The target is a cupin from Micrococcales.

Target sequence: MITVTTREDTLLDGSATARFIGDDHGADVSFFWVDAAPGKGPGFHWHPYTETWVVLEGSALLEADGESVDARPGDIVTVGAETVHRFRVTGEGNLRMLCIHASPTMIQTFVDQA

Starting minibinder sequence: NNNSNFLREGKGTPIYKKFRKKYKKLKKQLRKIMKKLRAGQTEGQVEALQALIAKLDAAAEEFKEQPEAANQFKLLKAKTEIILAQQ

Structure prediction before any mutation:
Amino acid sequence: MITVTTREDTLLDGSATARFIGDDHGADVSFFWVDAAPGKGPGFHWHPYTETWVVLEGSALLEADGESVDARPGDIVTVGAETVHRFRVTGEGNLRMLCIHASPTMIQTFVDQA
Amino acid sequence: NNNSNFLREGKGTPIYKKFRKKYKKLKKQLRKIMKKLRAGQTEGQVEALQALIAKLDAAAEEFKEQPEAANQFKLLKAKTEIILAQQ
Repeated sequence: MITVTTREDTLLDGSATARFIGDDHGADVSFFWVDAAPGKGPGFHWHPYTETWVVLEGSALLEADGESVDARPGDIVTVGAETVHRFRVTGEGNLRMLCIHASPTMIQTFVDQA
Repeated sequence: NNNSNFLREGKGTPIYKKFRKKYKKLKKQLRKIMKKLRAGQTEGQVEALQALIAKLDAAAEEFKEQPEAANQFKLLKAKTEIILAQQ
């Protein structure tokens, strides 16, 4: 069976970022399709699975596993399971990036949940 | 200004190598505890989590002059505290 979903149909409320949950679409992966302004990004968190970032446009500071990486268009970054990480949009323009979760559900545990 | 970030600018220095070695060691200790917890082997693991928190506090203090490094130990500590609270 072939299922077709558009980015527009998966946009988060009040956001240019889309969220695709694999279980809702018969897929084994989930992803955020990020479109975020400079300075934006989530807090530190981790997953029980790997996450792969594909940078399409803009730039980000990626922090994971005691390391910090400047990511640019064309970069592909893999974050291992159980690794605390975050990103922050850098530069002058919006970051466009796929954040691919190796899971049909999204499981996120934020370090600072207070 | 990220060009002053120890996690980037300190690479290759003796203090950075010391940081990486300790970070990897403590992360590995947490991974081993989590493996036992996921297997249902809970005996002694609360005490192991508490001991690891103390080691992470000591590591953060050891690297207080490199705030970005100290923060990495604080992040591992916070993760360890969440896991402990779930027990």

Every structure here is a computed model of binder and target together, and every outcome is a prediction from those models, not a measurement.

Is predicted binding gained or reduced with F to Y at position 19 of the binder?

Gained, by a wide margin. The binder's F19, on helix 2, only grazes target G66. Tyrosine keeps the ring and adds a hydroxyl that hydrogen-bonds to the G66 backbone, a likely source of the gain. Binder K11 also finds the backbone of target S68, while binder L7 eases away from G66. This variant becomes the template, the design on which further replacements are made.

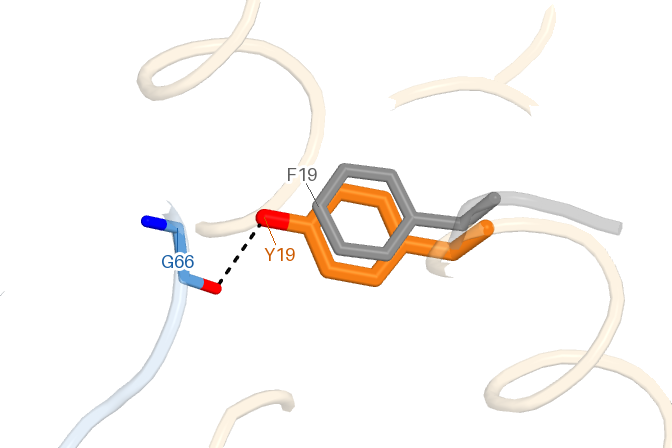
F to Y at position 19 beside target G66, with the old side chain in gray, the new one in orange and the target in blue. Each close-up shows one of several predicted models, with close polar atoms joined by dashes; the description keeps to bonds found in a majority of the models.

Which better describes the variant with Q to W at position 72 and K to M at position 79: a stronger predicted binder than the template, or a weaker one?

A much weaker one. On helix 4, binder Q72 rests against target G66, while binder K79 lies against target W46 and V84 and holds target E82 by a salt bridge and a backbone hydrogen bond. The variant cannot be placed reliably on the target, and this round alone cannot divide the blame. Neither replacement is kept.

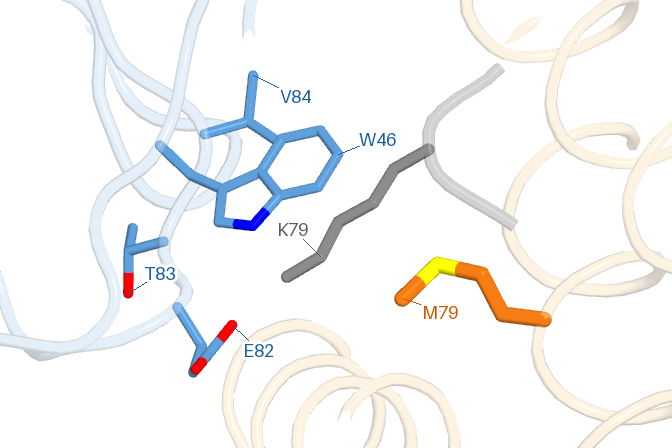
K to M at position 79, overlaid on the earlier pose, with target W46, E82, T83 and V84.

Does Q to W at position 72, on its own, improve binding to the target?

No, it makes predicted binding far worse. Glutamine's contact with target G66 gives way to a model with no dependable binding position. The bulky indole may be hard to accommodate in this template, but there are no trustworthy contacts to confirm that. The template stands.

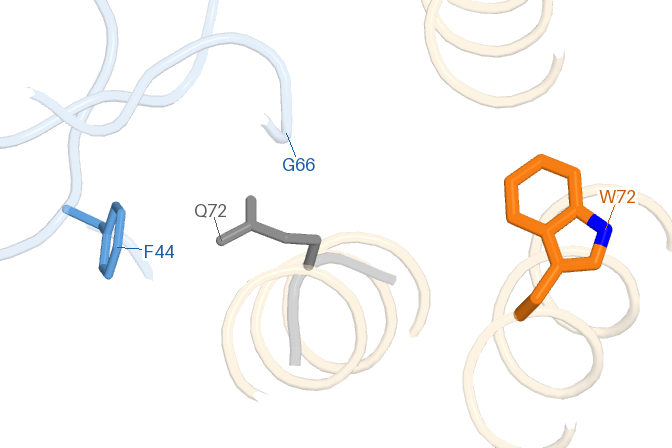
Q to W at position 72, overlaid on the earlier pose, with target F44 and G66.

Should K to M at position 79 go forward by itself?

No; it is predicted to undermine binding severely, and the binder finds no convincing placement. Methionine resembles the greasy stem that lysine lays against target W46 and V84, but lacks the amino group that bonds to target E82. That polar tip seems to matter, and K79 stays.

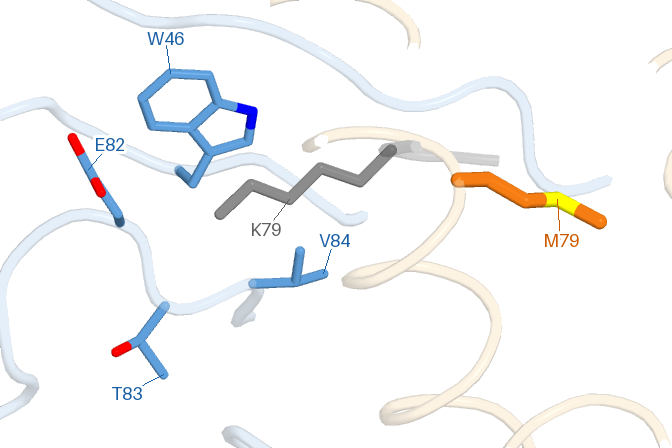
K to M at position 79, with target W46, E82, T83 and V84.

With N to H at position 5 and L to N at position 7, does the binder still hold onto the target as well as before?

No, it is predicted to hold on less well. Both original helix 1 residues skim target S68, with L7 also near target G66, and neither newcomer keeps a lasting contact. Binder R8 loses its salt bridge to target D70, although binder Y16 gains a hydrogen bond to target E67. The cost may come from a shift in how helix 1 sits. Both replacements are dropped.

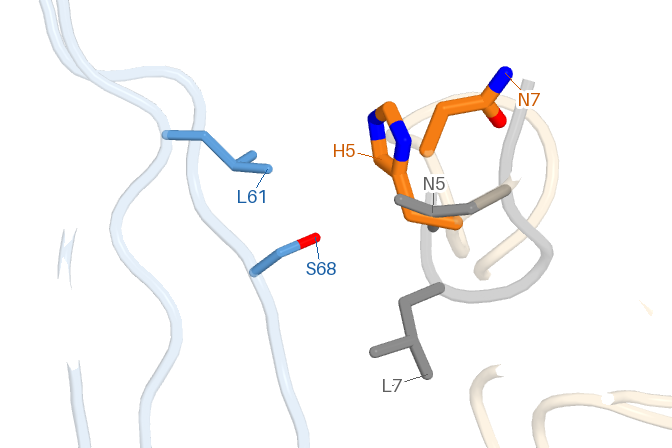
N to H at position 5 and L to N at position 7, with the old binder overlaid on the new pose near target L61 and S68.

Should I expect Y to A at position 23 to boost binding?

No, expect a steep decline. Binder Y23 covers target D65 and G66 and hydrogen-bonds to the G66 backbone, all out of reach for alanine's methyl group. The backbone bonds made by binder K11 and Y19 also go, as does the salt bridge from binder R20 to target D65. New contacts from binder L7 and Q72 to G66 do not compensate. Y23 appears to brace its neighbors, and it is retained.

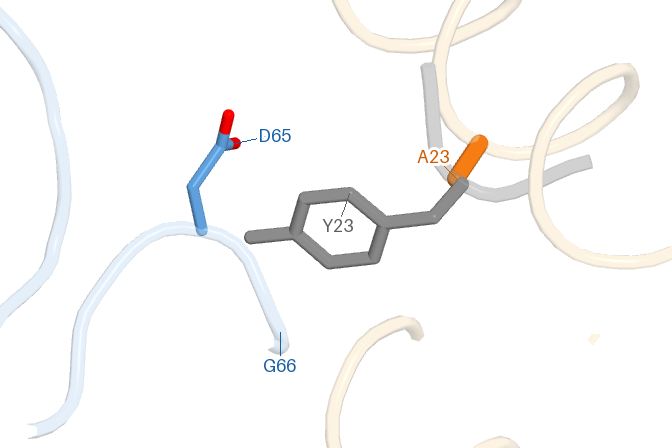
Y to A at position 23, with target D65 and G66.

Is predicted binding gained or reduced with A to L at position 78 and K to N at position 79?

Greatly reduced. Binder A78 brushes target V111 and D112, whereas leucine settles on nothing. Asparagine at 79 still meets target W46, V84 and the E82 backbone, and even hydrogen-bonds to W46, but it cannot form lysine's salt bridge. Among other shifts, binder I82 leaves W46. A shorter, neutral residue at 79 is a plausible cause, though the leucine may contribute. The template is unchanged.

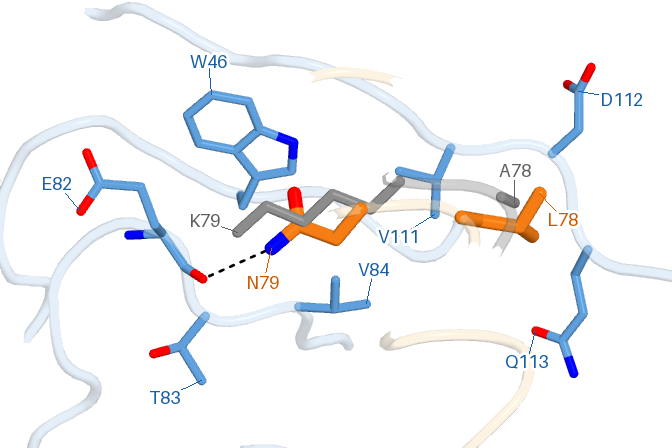
A to L at position 78 and K to N at position 79, with target W46, E82, T83, V84, V111, D112 and Q113.

Does Q to R at position 72 give a stronger predicted binder than the template, or a weaker one?

A far weaker one. Glutamine sits against target G66, but the arginine variant yields no credible arrangement of the complex. A long, charged side chain may be unwelcome so near target F44, though that is conjecture. Arginine is discarded.

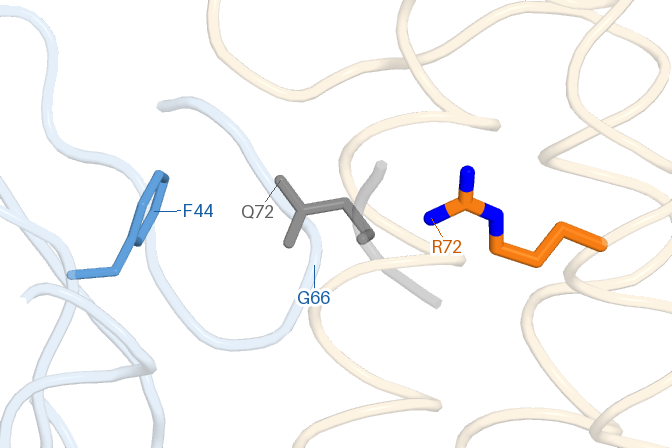
Q to R at position 72, overlaid on the earlier pose, with target F44 and G66.

Does L to K at position 7, together with K to R at position 27, improve binding?

No, the pair makes predicted binding worse. Position 7 loses its faint touch on target G66 and S68. Arginine at 27 preserves the salt bridge to target D65 but gives up the hydrogen bond to target T83, which binder R31 takes over. Binder K79 also loses its salt bridge to target E82. These exchanges single out neither replacement, and both are left behind.

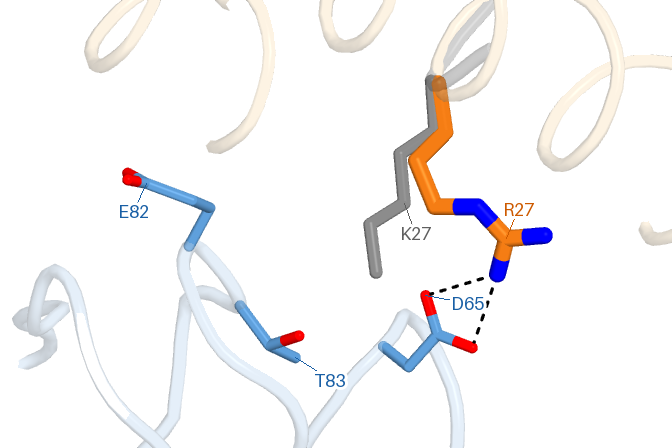
K to R at position 27, with target D65, E82 and T83.

Should R to E at position 20 and Q to A at position 72 go into the template?

No; in the model they seem to undermine binding. Binder R20 pairs with the acidic target residues D65 and E67 and hydrogen-bonds to the D65 backbone. Glutamate, which shares their charge, keeps none of this. Alanine at 72, meanwhile, hardly reaches target G66. The charge reversal is an appealing explanation, but either loss could matter.

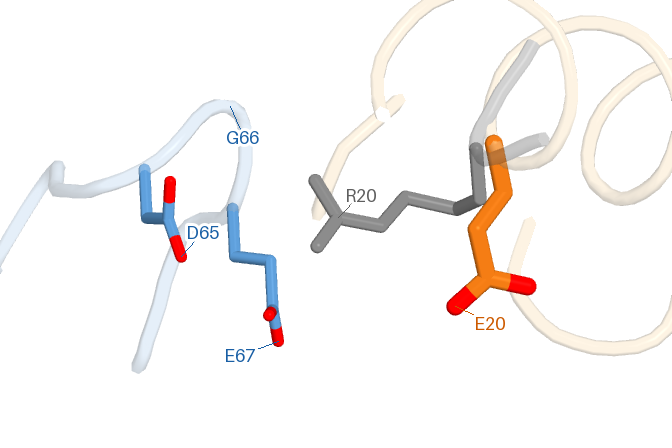
R to E at position 20, with target D65, G66 and E67.

With K to Q at position 55 and Q to W at position 72, does the binder still hold onto the target as well as before?

Yes, and it is predicted to hold even better. Where glutamine meets only target G66, binder W72 spreads its broad ring across target F44, E63, A64, D65, G66 and V84, probably burying more surface. Yet the same tryptophan fares very badly without the change at 55, a helix 3 position that makes no sustained target contact as either lysine or glutamine. The contacts do not explain this dependence. Both replacements enter the template.

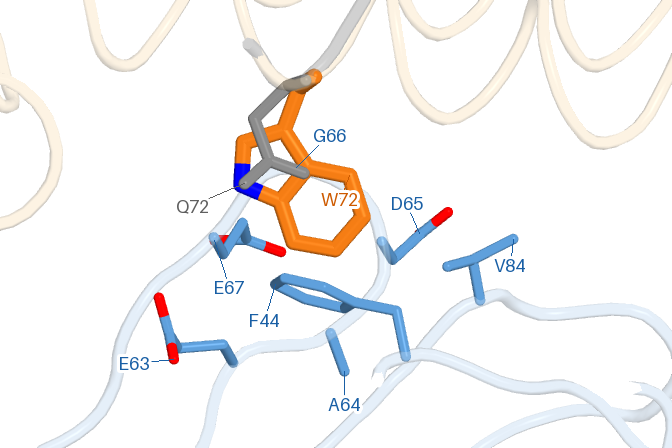
Q to W at position 72, with target F44, E63, A64, D65, G66, E67 and V84.

Should I expect K to M at position 79 to boost binding in this updated template?

No, expect a sharp decline. Lysine still links target W46, V84 and E82, and with methionine the model again cannot settle where the binder belongs. The broader contact at position 72 apparently cannot cover for the loss, so K79 remains.

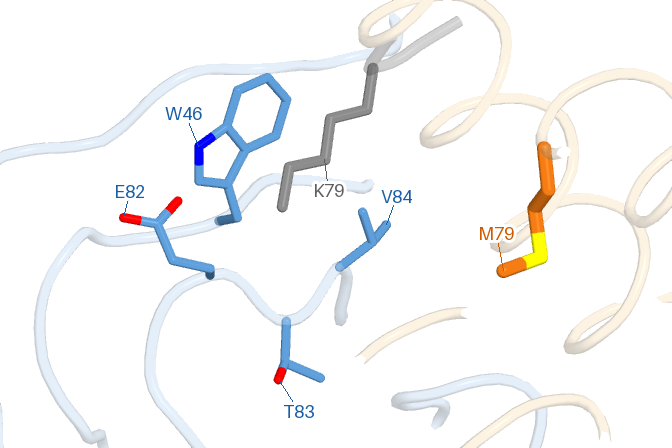
K to M at position 79, superimposed on the earlier pose, with target W46, E82, T83 and V84.

Is predicted binding gained or reduced with K to R at position 79?

Reduced, and heavily. Arginine keeps the positive charge, yet no reliable complex emerges. Charge alone therefore seems insufficient: lysine's slim stem and compact tip may fit among target W46, V84 and E82 in a way that a wide guanidinium group cannot. The template keeps lysine.

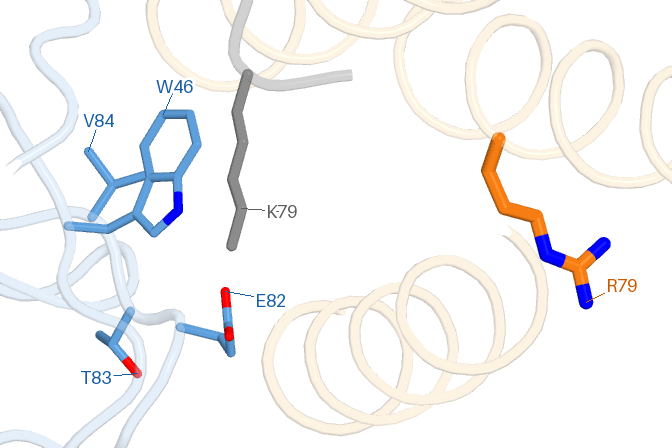
K to R at position 79, overlaid on the earlier pose, with target W46, E82, T83 and V84.

Which better describes the variant with R to N at position 8 and A to G at position 78: a stronger binder than the template, or a weaker one?

Neither; it is predicted to bind about equally well. Position 8 trades its salt bridge with target D70 for a hydrogen bond. Glycine at 78 skims target V111 much as alanine does, and binder L75 now leans on V111. A neutral polar partner may be enough for D70, but with no clear gain the pair is not adopted.

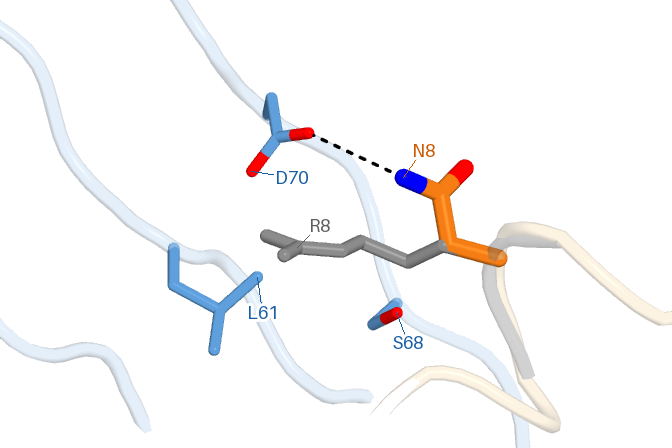
R to N at position 8, with target L61, S68 and D70.

Does Y to K at position 16 improve binding to the target?

No, it makes predicted binding much worse. Binder Y16 has only a glancing contact with target E67, and lysine forms no stable pairing there despite its opposite charge. Binder R20 loses both its bond to the target D65 backbone and its snug fit against E67, while binder E68 ends up near the similarly negative target E63. The ring may help position R20, a helical turn away. Y16 stays.

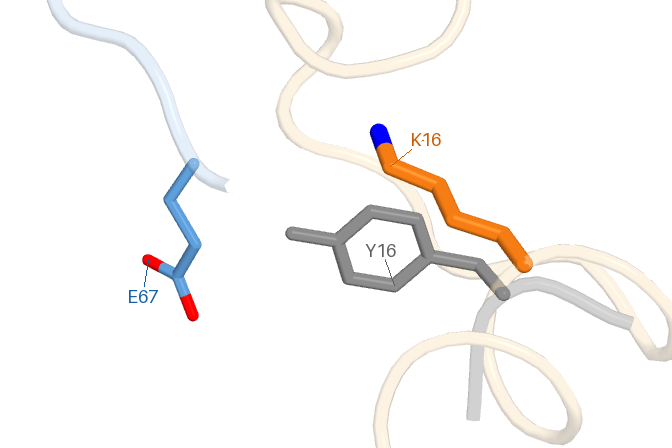
Y to K at position 16, with target E67.

Should R to K at position 8 be carried forward?

It is optional; predicted binding seems unaffected. Lysine reproduces arginine's salt bridge to target D70, suggesting that this site is undemanding about shape. Binder R38 loses its salt bridge to target E82 at no evident cost. The template continues with R8.

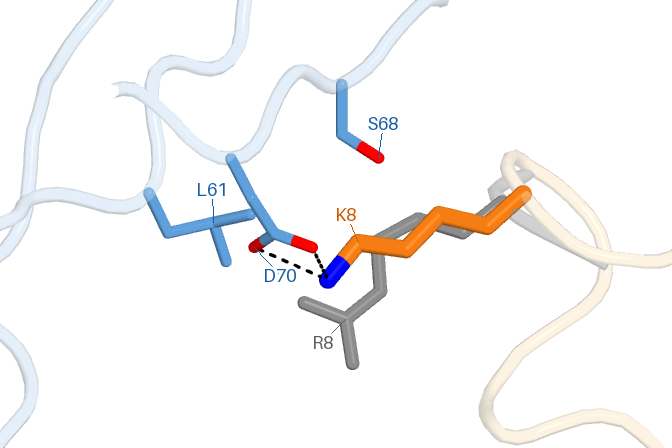
R to K at position 8, with target L61, S68 and D70.

Does the variant with W to T at position 72 still hold onto the target as well as before?

No, its predicted hold is weaker. Threonine reaches only target G66, giving up the rest of tryptophan's footprint, including the hydrophobic target residues F44 and V84. Binder R20 regains its salt bridge to target D65, but that does not make up the difference. The large ring appears to contribute in this template, and it is kept.

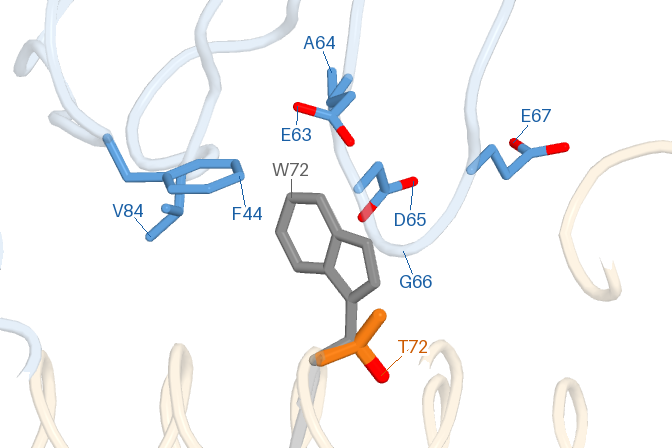
W to T at position 72, with target F44, E63, A64, D65, G66, E67 and V84.

Should I expect K to E at position 27 to boost binding?

Yes, a boost is predicted. Locally this is surprising: lysine has a salt bridge to target D65 and a hydrogen bond to target T83, whereas glutamate puts a negative charge beside D65. Elsewhere, binder R20 recovers its salt bridge to D65, and binder R31 bonds to the backbone of target A81 and settles against target E82, although binder K79 loses its salt bridge there. The rearranged arginines may outweigh the repulsion. The replacement joins the template.

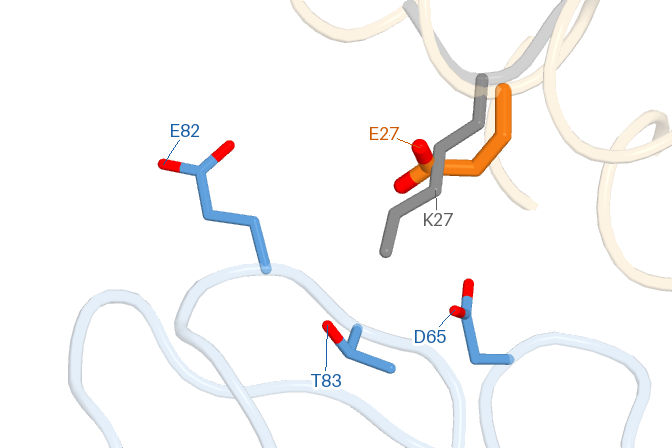
K to E at position 27, with target D65, E82 and T83.

Which design comes out best overall?

It combines F to Y at position 19, K to E at position 27, K to Q at position 55 and Q to W at position 72. It is predicted to bind far better than the starting design, and its interface is modeled with confidence.

Final sequence: NNNSNFLREGKGTPIYKKYRKKYKKLEKQLRKIMKKLRAGQTEGQVEALQALIAQLDAAAEEFKEQPEAANWFKLLKAKTEIILAQQ

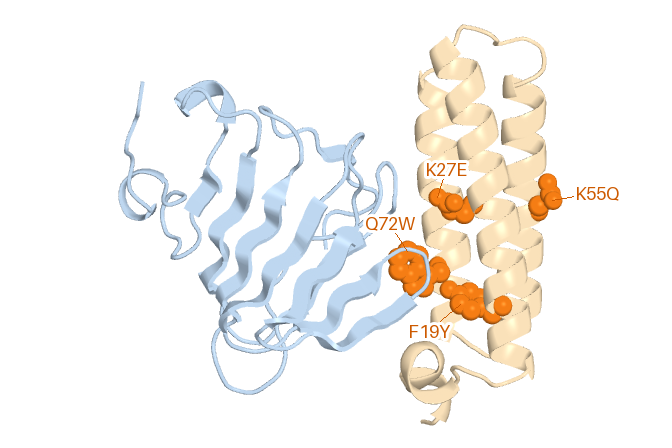
The whole final complex, with the target in pale blue, the binder in pale orange and the side chains that differ from the start as orange spheres.

What does this target want from a binder?

The predictions favor a helix 2 that grips the target's D65 to E67 stretch. That means tyrosine at binder position 19 to bond with the target G66 backbone, tyrosine at 23 to cover D65 and G66, and probably arginine at 20 to pair with the acids. Binder Y16 is favored too, despite its slight direct contact. At 27, glutamate outperforms lysine, perhaps through its effect on binder R20 and R31.

On helix 4, they favor lysine at 79, lying against target W46 and V84 and bonding to the target E82 backbone; its salt bridge appears dispensable. At 72 they favor tryptophan reaching target F44 and V84, a benefit seen only alongside binder Q55. Position 8 is more forgiving, with arginine, lysine or asparagine able to meet target D70.

The predictions argue against methionine or arginine at binder position 79, arginine or threonine at 72, alanine at 23 and lysine at 16. Asparagine at 79 and glutamate at 20 also look risky, though each is seen only alongside another replacement.